# Binder side chains at an arginine-rich site of a DUF4157 protein

This site asks a binder to accommodate positive charge and cover nonpolar surface at once, because its arginines lie among aromatic and aliphatic residues. The target is a DUF4157 domain-containing protein from Synechococcales. All structures and binding outcomes described here are computed predictions rather than measurements.

Target sequence: MRRFLPLLFPLGVLLIGSWRLSVPSEPPVRPTQAQAQQPRPDYRQRPSGQFPSCEQDPGLDQQLLKEGARLGITVVAGEPELPGKDATYRAEPGRLGRITLRQRPMSAAVRCMLISHEFIHVLQHLQGDLRGVPPLGWPVPAEAVKRFGAVQEAEAYRYQNRAGYVLELLRQTPRPQQSP

Starting minibinder, 68 residues: QVLNYNSIRYDDDYEVNIFYDKNGNVIFFFYDENDKFLAVVDLPPPADLDEDYIKRIVREEIRRIKRR

Predicted structure:
């Protein structure tokens, strides 16, 4: 009864993602300006210091979950499929996916940062037009990339306590168009 | 690799991100108020990982950063 099967694709970005970081086999996302739709926010815009952190507002976790639900992201309690992880984000290409949160004692601020971390992966997925998980380009030190194994993880760990900014980006994100 | 996370803001001038790996090693990343990376510190698994010990490590490293 092995825990994870191929459903680790988006979060396995750390594992699968290291060979897919530069180029998923899928083609680039379709040209966005072709529809002249109202632009989603610029996910590449680095966080500023104006937004509350998880310590300043631990209730940001509930607000993040609410915005995730508006966007169609399911959040479940359970064991993340990667051993030892406290949370994962997992999605099929072309649609937003699911966050799994491990149930263990933790402070409200730690829980808030954990949830914010997974929503940074959601932002990366959105930046890739739901076809990959490219980095957002927020500055991270090379030391973090070495230790966390991927730029995407280094981003999520570096900025998870910028949860107010993550929330603002999610609030400005229109619901993805659904293809029936 | 990284299993747990804690973050503290040390006064208005520094942010410290603290990570615990699966072996219990503790990794501290230090940033100034402008998001500039200042230092990384690695510690082996401490015998008594508690908040006061963590704060002491943070204080000591910030003193070293200020003396540079």
């Amino acid at each position: 009864m092995r825990r994870f099967l191929p459903l680790l694709f988006p979060l396995g970005v750390l594992l699968i993602g290291s060979w897919r970081l530069s180029v998923p086999s899928e083609p680039p996302v379709r040209p966005t300006q072709a529809q002249a739709q109202q632009p989603r926010p610029d996910y590449r815009q680095r966080p500023s210091g104006q937004f509350p952190s998880c310590e300043q507002d631990p209730g940001l976790d509930q607000q993040l979950l609410k915005e995730g639900a508006r966007l169609g992201i399911t959040v479940v309690a359970g064991e993340p499929e990667l051993p030892g992880k406290d949370a994962t984000y997992r999605a099929e290409p072309g649609r937003l996916g699911r966050i799994t949160l491990r149930q263990r004692p933790m402070s409200a601020a730690v829980r808030c940062m954990l949830i914010s971390h997974e929503f940074i992966h959601v932002l990366q997925h959105l930046q890739g037009d739901l076809r990959g998980v490219p980095p957002l380009g927020w500055p991270v030190p090379a030391e973090a990339v070495k230790r966390f194994g991927a730029v995407q993880e280094a981003e999520a760990y570096r900025y998870q306590n910028r949860a107010g900014y993550v929330l603002e980006l999610l609030r400005q994100t229109p619901r993805p168009q659904q293809s029936p | 690799q990284v299993l747990n996370y804690n973050s503290i803001r040390y006064d208005d001038d520094y942010e410290v991100n603290i990570f615990y790996d699966k072996n219990g090693n503790v990794i501290f990343f230090f940033y100034d108020e402008n998001d500039k990376f200042l230092a990384v510190v690695d510690l082996p698994p401490p015998a008594d990982l508690d908040e006061d010990y963590i704060k002491r490590i943070v204080r000591e490293e910030i003193r070293r950063i200020k003396r540079r």

The binder meets the target mainly through four strands. Each round makes one change to the baseline, the best design so far.

## Strands 3 and 4

Round 1 tests Y31W, which is predicted to impair binding greatly. On strand 3, Y31 rests against target P141 and R158, whereas the tryptophan variant cannot be placed reliably. The larger indole may not fit the space that the phenol occupies.

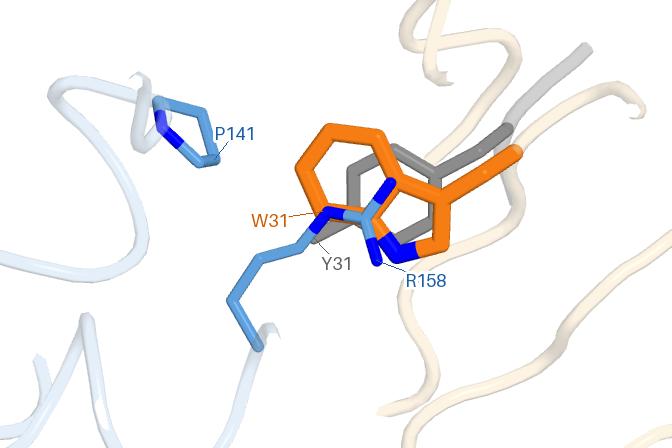
Y31W beside target P141 and R158, with the old side chain gray, the new one orange and target residues blue. In every panel, a dashed line is a polar contact in that particular model; the text counts only contacts that most of the models share.

In round 2, the calculation strongly disfavors D42W. The aspartate on strand 4 forms a salt bridge with target R147, and tryptophan lies against that arginine instead. Binder Y5 gains contact with target L114, but these contacts apparently cannot replace the charge pair.

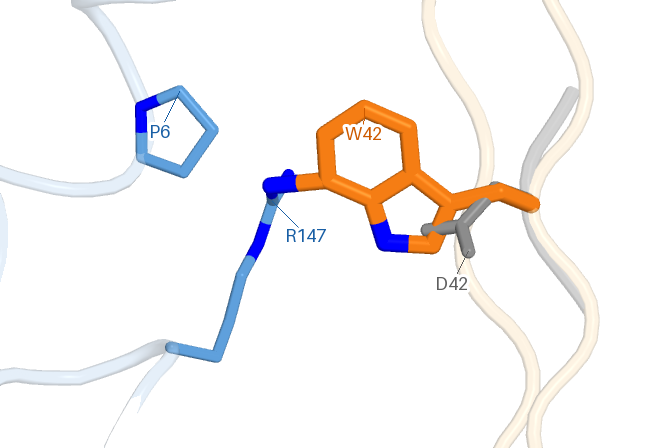
D42W with target P6 and R147.

Round 3, D42V, is predicted to impair binding. Valine also trades the salt bridge for nonpolar contact with target R147. It costs less than tryptophan, but a loss with both suggests that the missing charge matters. D42 stays.

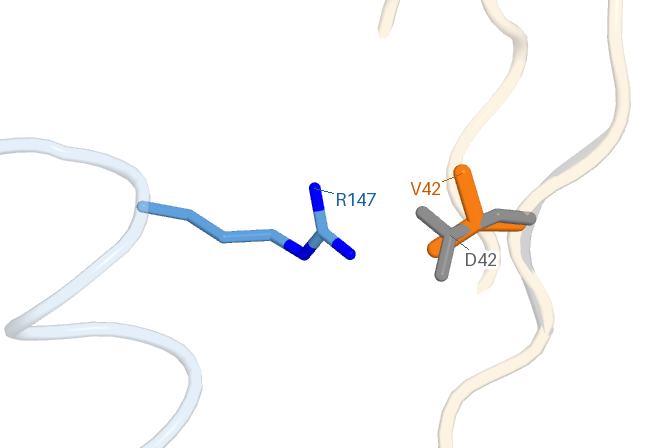
D42V beside target R147.

Round 4 tests D35E, which is predicted to improve binding. On strand 4, D35 pairs with target R158 and R162. Glutamate keeps these salt bridges and adds one to target R46, probably because its extra methylene extends the carboxylate's reach. E35 enters the baseline.

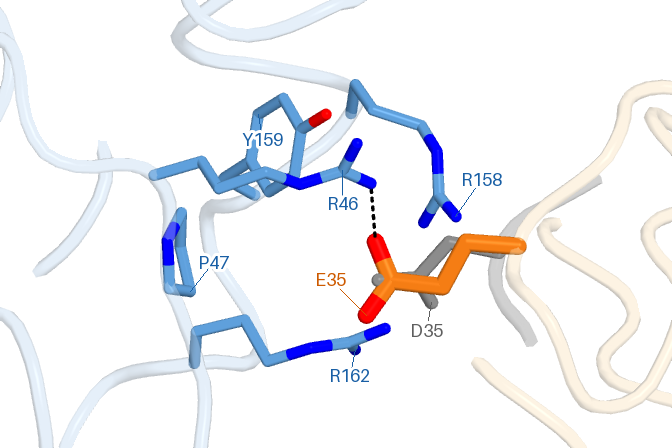
D35E with target R46, R158 and R162.

In round 5, E35G is disfavored by the calculation. Glycine gives up the salt bridges to target R46, R158 and R162 and only grazes R158, while binder V40 loses contact with target R147. Removing the acid from this arginine cluster is the likely cost.

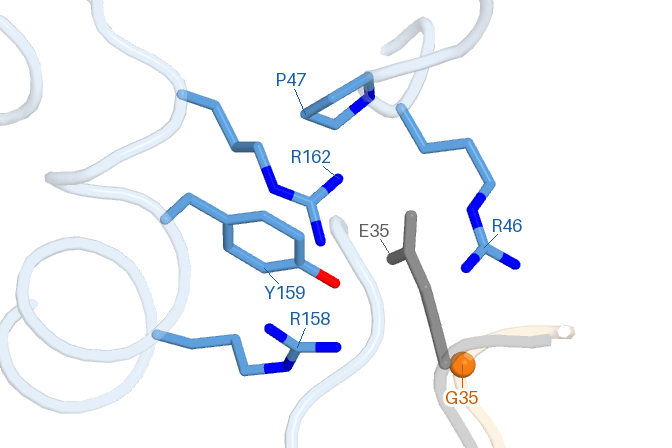
E35G with target R46, R158 and R162.

Round 6 makes I27V, and predicted binding falls sharply. Both side chains touch target R147 from strand 3, but with valine the binder shifts. Binder D21 gains a salt bridge to R147, while binder F29 leaves target F148 and binder V40 leaves R147. Isoleucine's extra carbon may help seat the sheet, and I27 is retained.

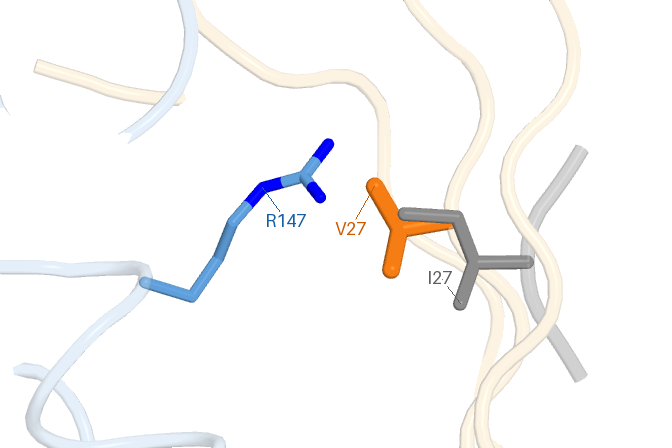
I27V beside target R147.

## Strands 2 and 4

Round 7, N17D, leaves predicted binding essentially unchanged. On strand 2, N17 makes only marginal contact with target R158. Aspartate forms a salt bridge there, but binder I27 loses contact with target R147. The gain and loss may cancel, and the baseline keeps N17.

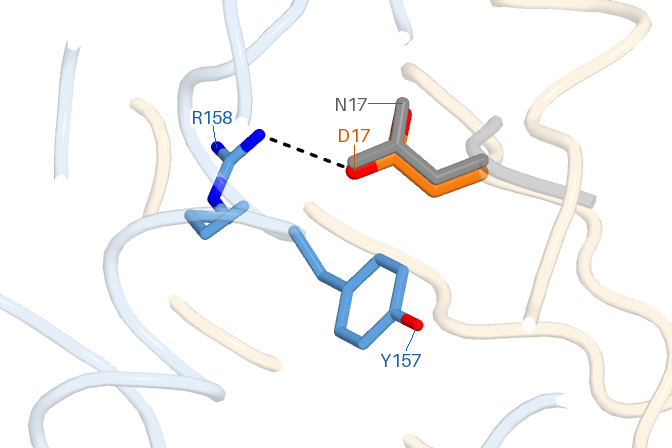
N17D with target Y157 and R158.

In round 8, E15Y is strongly disfavored by the calculation. E15 on strand 2 pairs with target R158 and R162, and with tyrosine no dependable binding arrangement emerges. A bulky neutral ring presumably cannot do the work of a carboxylate beside these arginines.

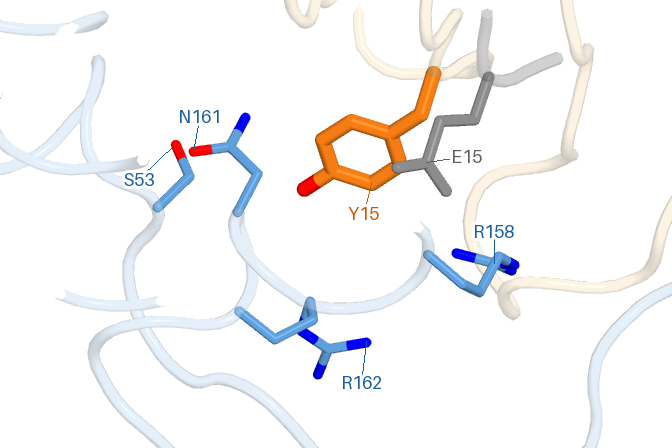
E15Y with target R158, N161 and R162.

Round 9 tests F37Q, which is predicted to impair binding severely. F37 on strand 4 covers target P141 and E143, while the glutamine variant's position on the target is uncertain. A flexible polar amide seems a poor substitute for a ring against proline.

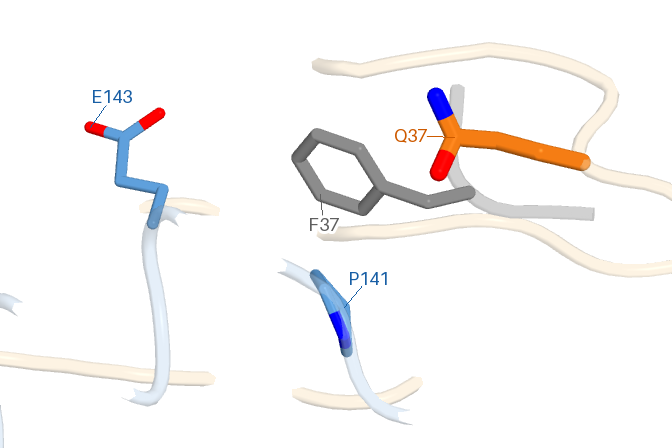
F37Q with target P141 and E143.

For round 10, the change is E35Q, and the calculation disfavors it. A hydrogen bond to the backbone of target P47 replaces the salt bridges to target R46, R158 and R162. Binder N17 gains a hydrogen bond to the R158 backbone, while binder V40 loses target E143 and R147. Glutamine is about the size of glutamate, so this result, like that for glycine, points to a need for charge.

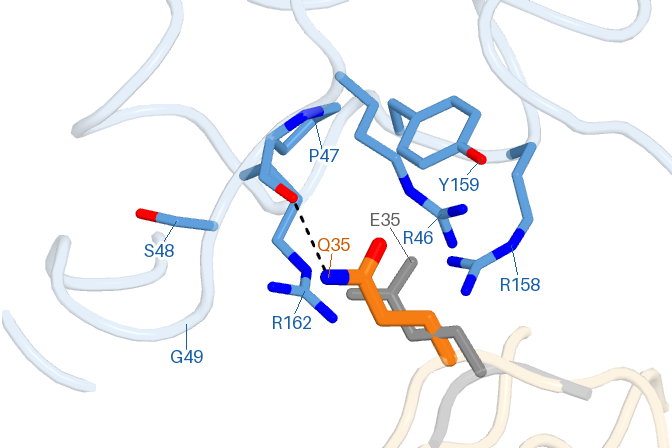
E35Q with target R46, P47, R158 and R162.

Round 11, F19A, brings a large predicted loss of binding. F19 on strand 2 sits against target F148 and Y157. Alanine still touches both, but the binder moves, separating binder V2 from target F148 and binder V40 from target E143. The ring's bulk probably holds the sheet where its other contacts can form.

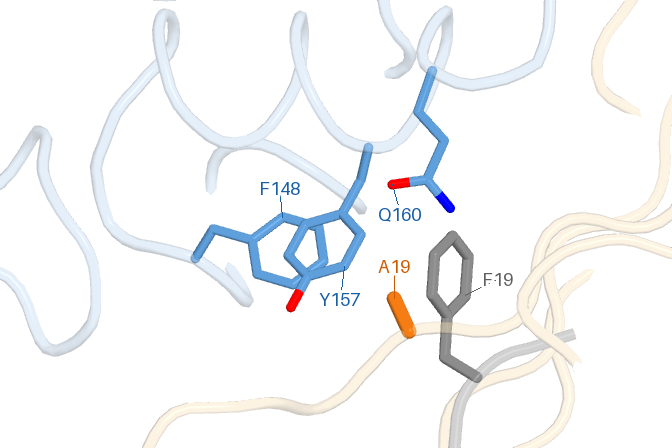
F19A with target F148, Y157 and Q160.

In round 12, the calculation heavily disfavors F37V. Without the ring that lies on target P141 and E143, the binder again has no well-defined placement. Since nonpolar valine fares poorly, as glutamine does, the position seems to need a broad ring beyond hydrophobicity alone.

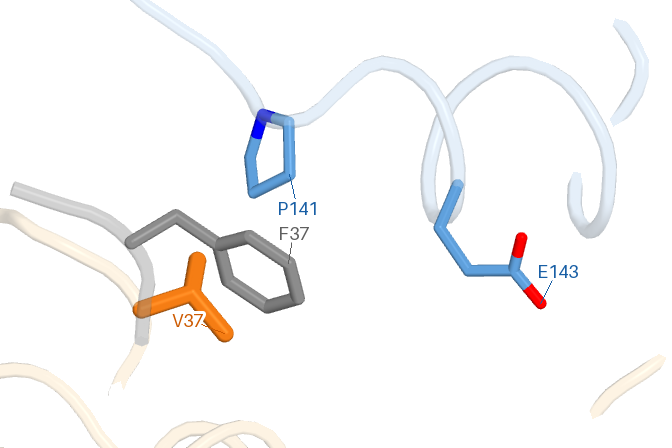
F37V with target P141 and E143.

Round 13 makes D42S, which is predicted to impair binding greatly. Serine loses the salt bridge and scarcely reaches target R147, and binder V40 also loses that arginine. Large, branched and small polar replacements all fall short of aspartate, which suggests that its negative charge is what counts.

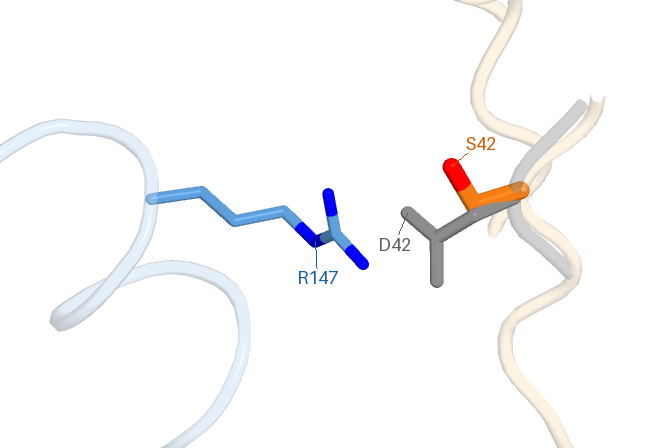
D42S beside target R147, with the old binder superimposed on the new pose.

In round 14, N17Q is favored by the calculation. Where asparagine only brushes target R158, glutamine lies along it, hydrogen bonds to it, and also bonds to the backbone of target Y157 and R158. The added methylene plausibly brings the amide to partners that the shorter asparagine and aspartate reach less easily. Q17 joins E35 in the baseline.

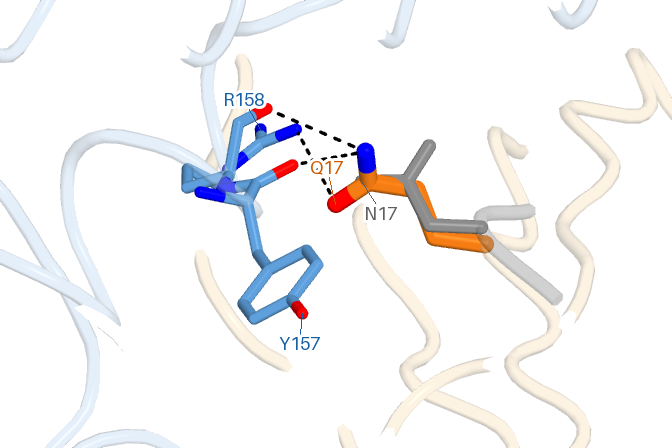
N17Q with target Y157 and R158.

## Strand 1

Round 15 tests Y5P, which makes little difference to predicted binding. In the current baseline, Y5 contacts target V110, M113, Y157 and Q160 and hydrogen bonds to the backbone of target L114. Proline rests on L114 alone, and the binder shifts. The contacts do not explain why so little is lost. Y5 stays.

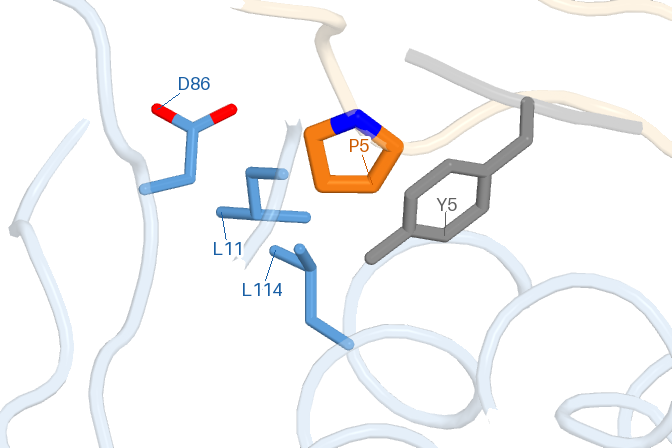
Y5P with target L11, D86 and L114, with the old binder superimposed on the new pose.

In round 16, the calculation is about neutral toward L3F. The backbone of L3 hydrogen bonds to target R104, whereas phenylalanine meets target F148 and Y157. Binder V2 moves from Y157 to target G84 and K85. This looks like an even exchange, and the change is not adopted.

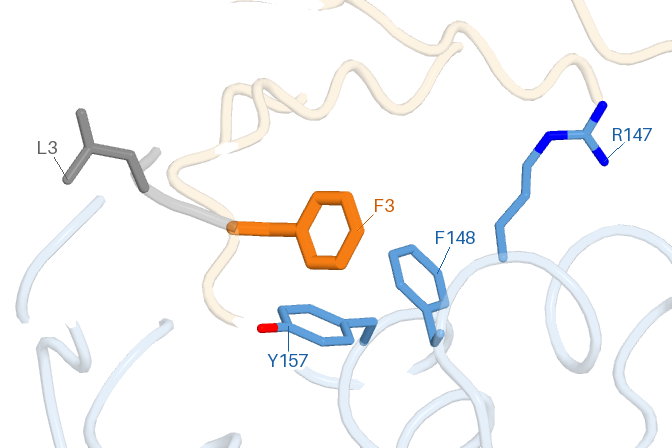
L3F with target R147, F148 and Y157, with the old binder superimposed on the new pose.

Round 17, Y5V, leaves predicted binding about where it is. The binder shifts, and valine retains target M113 and Q160 but loses V110, Y157 and the hydrogen bond to L114. Together with proline, it suggests that the tyrosine ring is dispensable here. The baseline is unchanged.

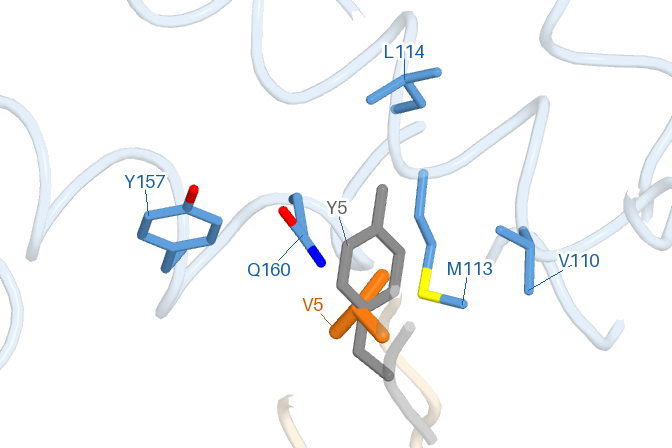
Y5V with target V110, M113, L114, Y157 and Q160.

## The whole interface

The best design carries D35E and N17Q. It is predicted to bind far better than the starting design, and its interface is modelled with confidence.

Final sequence: QVLNYNSIRYDDDYEVQIFYDKNGNVIFFFYDENEKFLAVVDLPPPADLDEDYIKRIVREEIRRIKRR

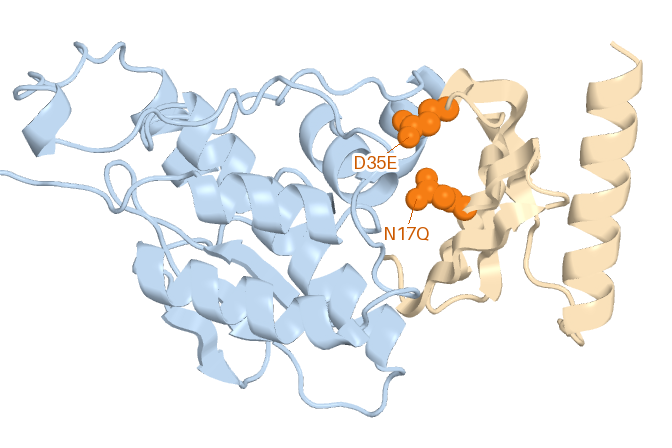
The final complex, with the target pale blue, the binder pale orange and the changed side chains, Q17 and E35, as orange spheres.

The predictions favor acids facing the target's arginines. In the final model, binder E15 pairs with target R158 and R162, binder E35 with target R46 and R162, and binder D42 with target R147. Reach also appears to matter: glutamate is preferred to aspartate at binder position 35, and position 17 gains from a glutamine that reaches the target backbone, though not from a short acid.

Alongside these polar contacts, the calculation favors keeping binder F19 against target F148 and Y157, binder Y31 and F37 around target P141, and binder I27 against target R147. Binder F29 and V40 also line the interface but are untested, while positions 3 and 5 tolerate the replacements tried. The predictions argue against neutralizing binder positions 15, 35 or 42, shrinking positions 19 or 27, removing the ring at 37, or enlarging 31 to tryptophan.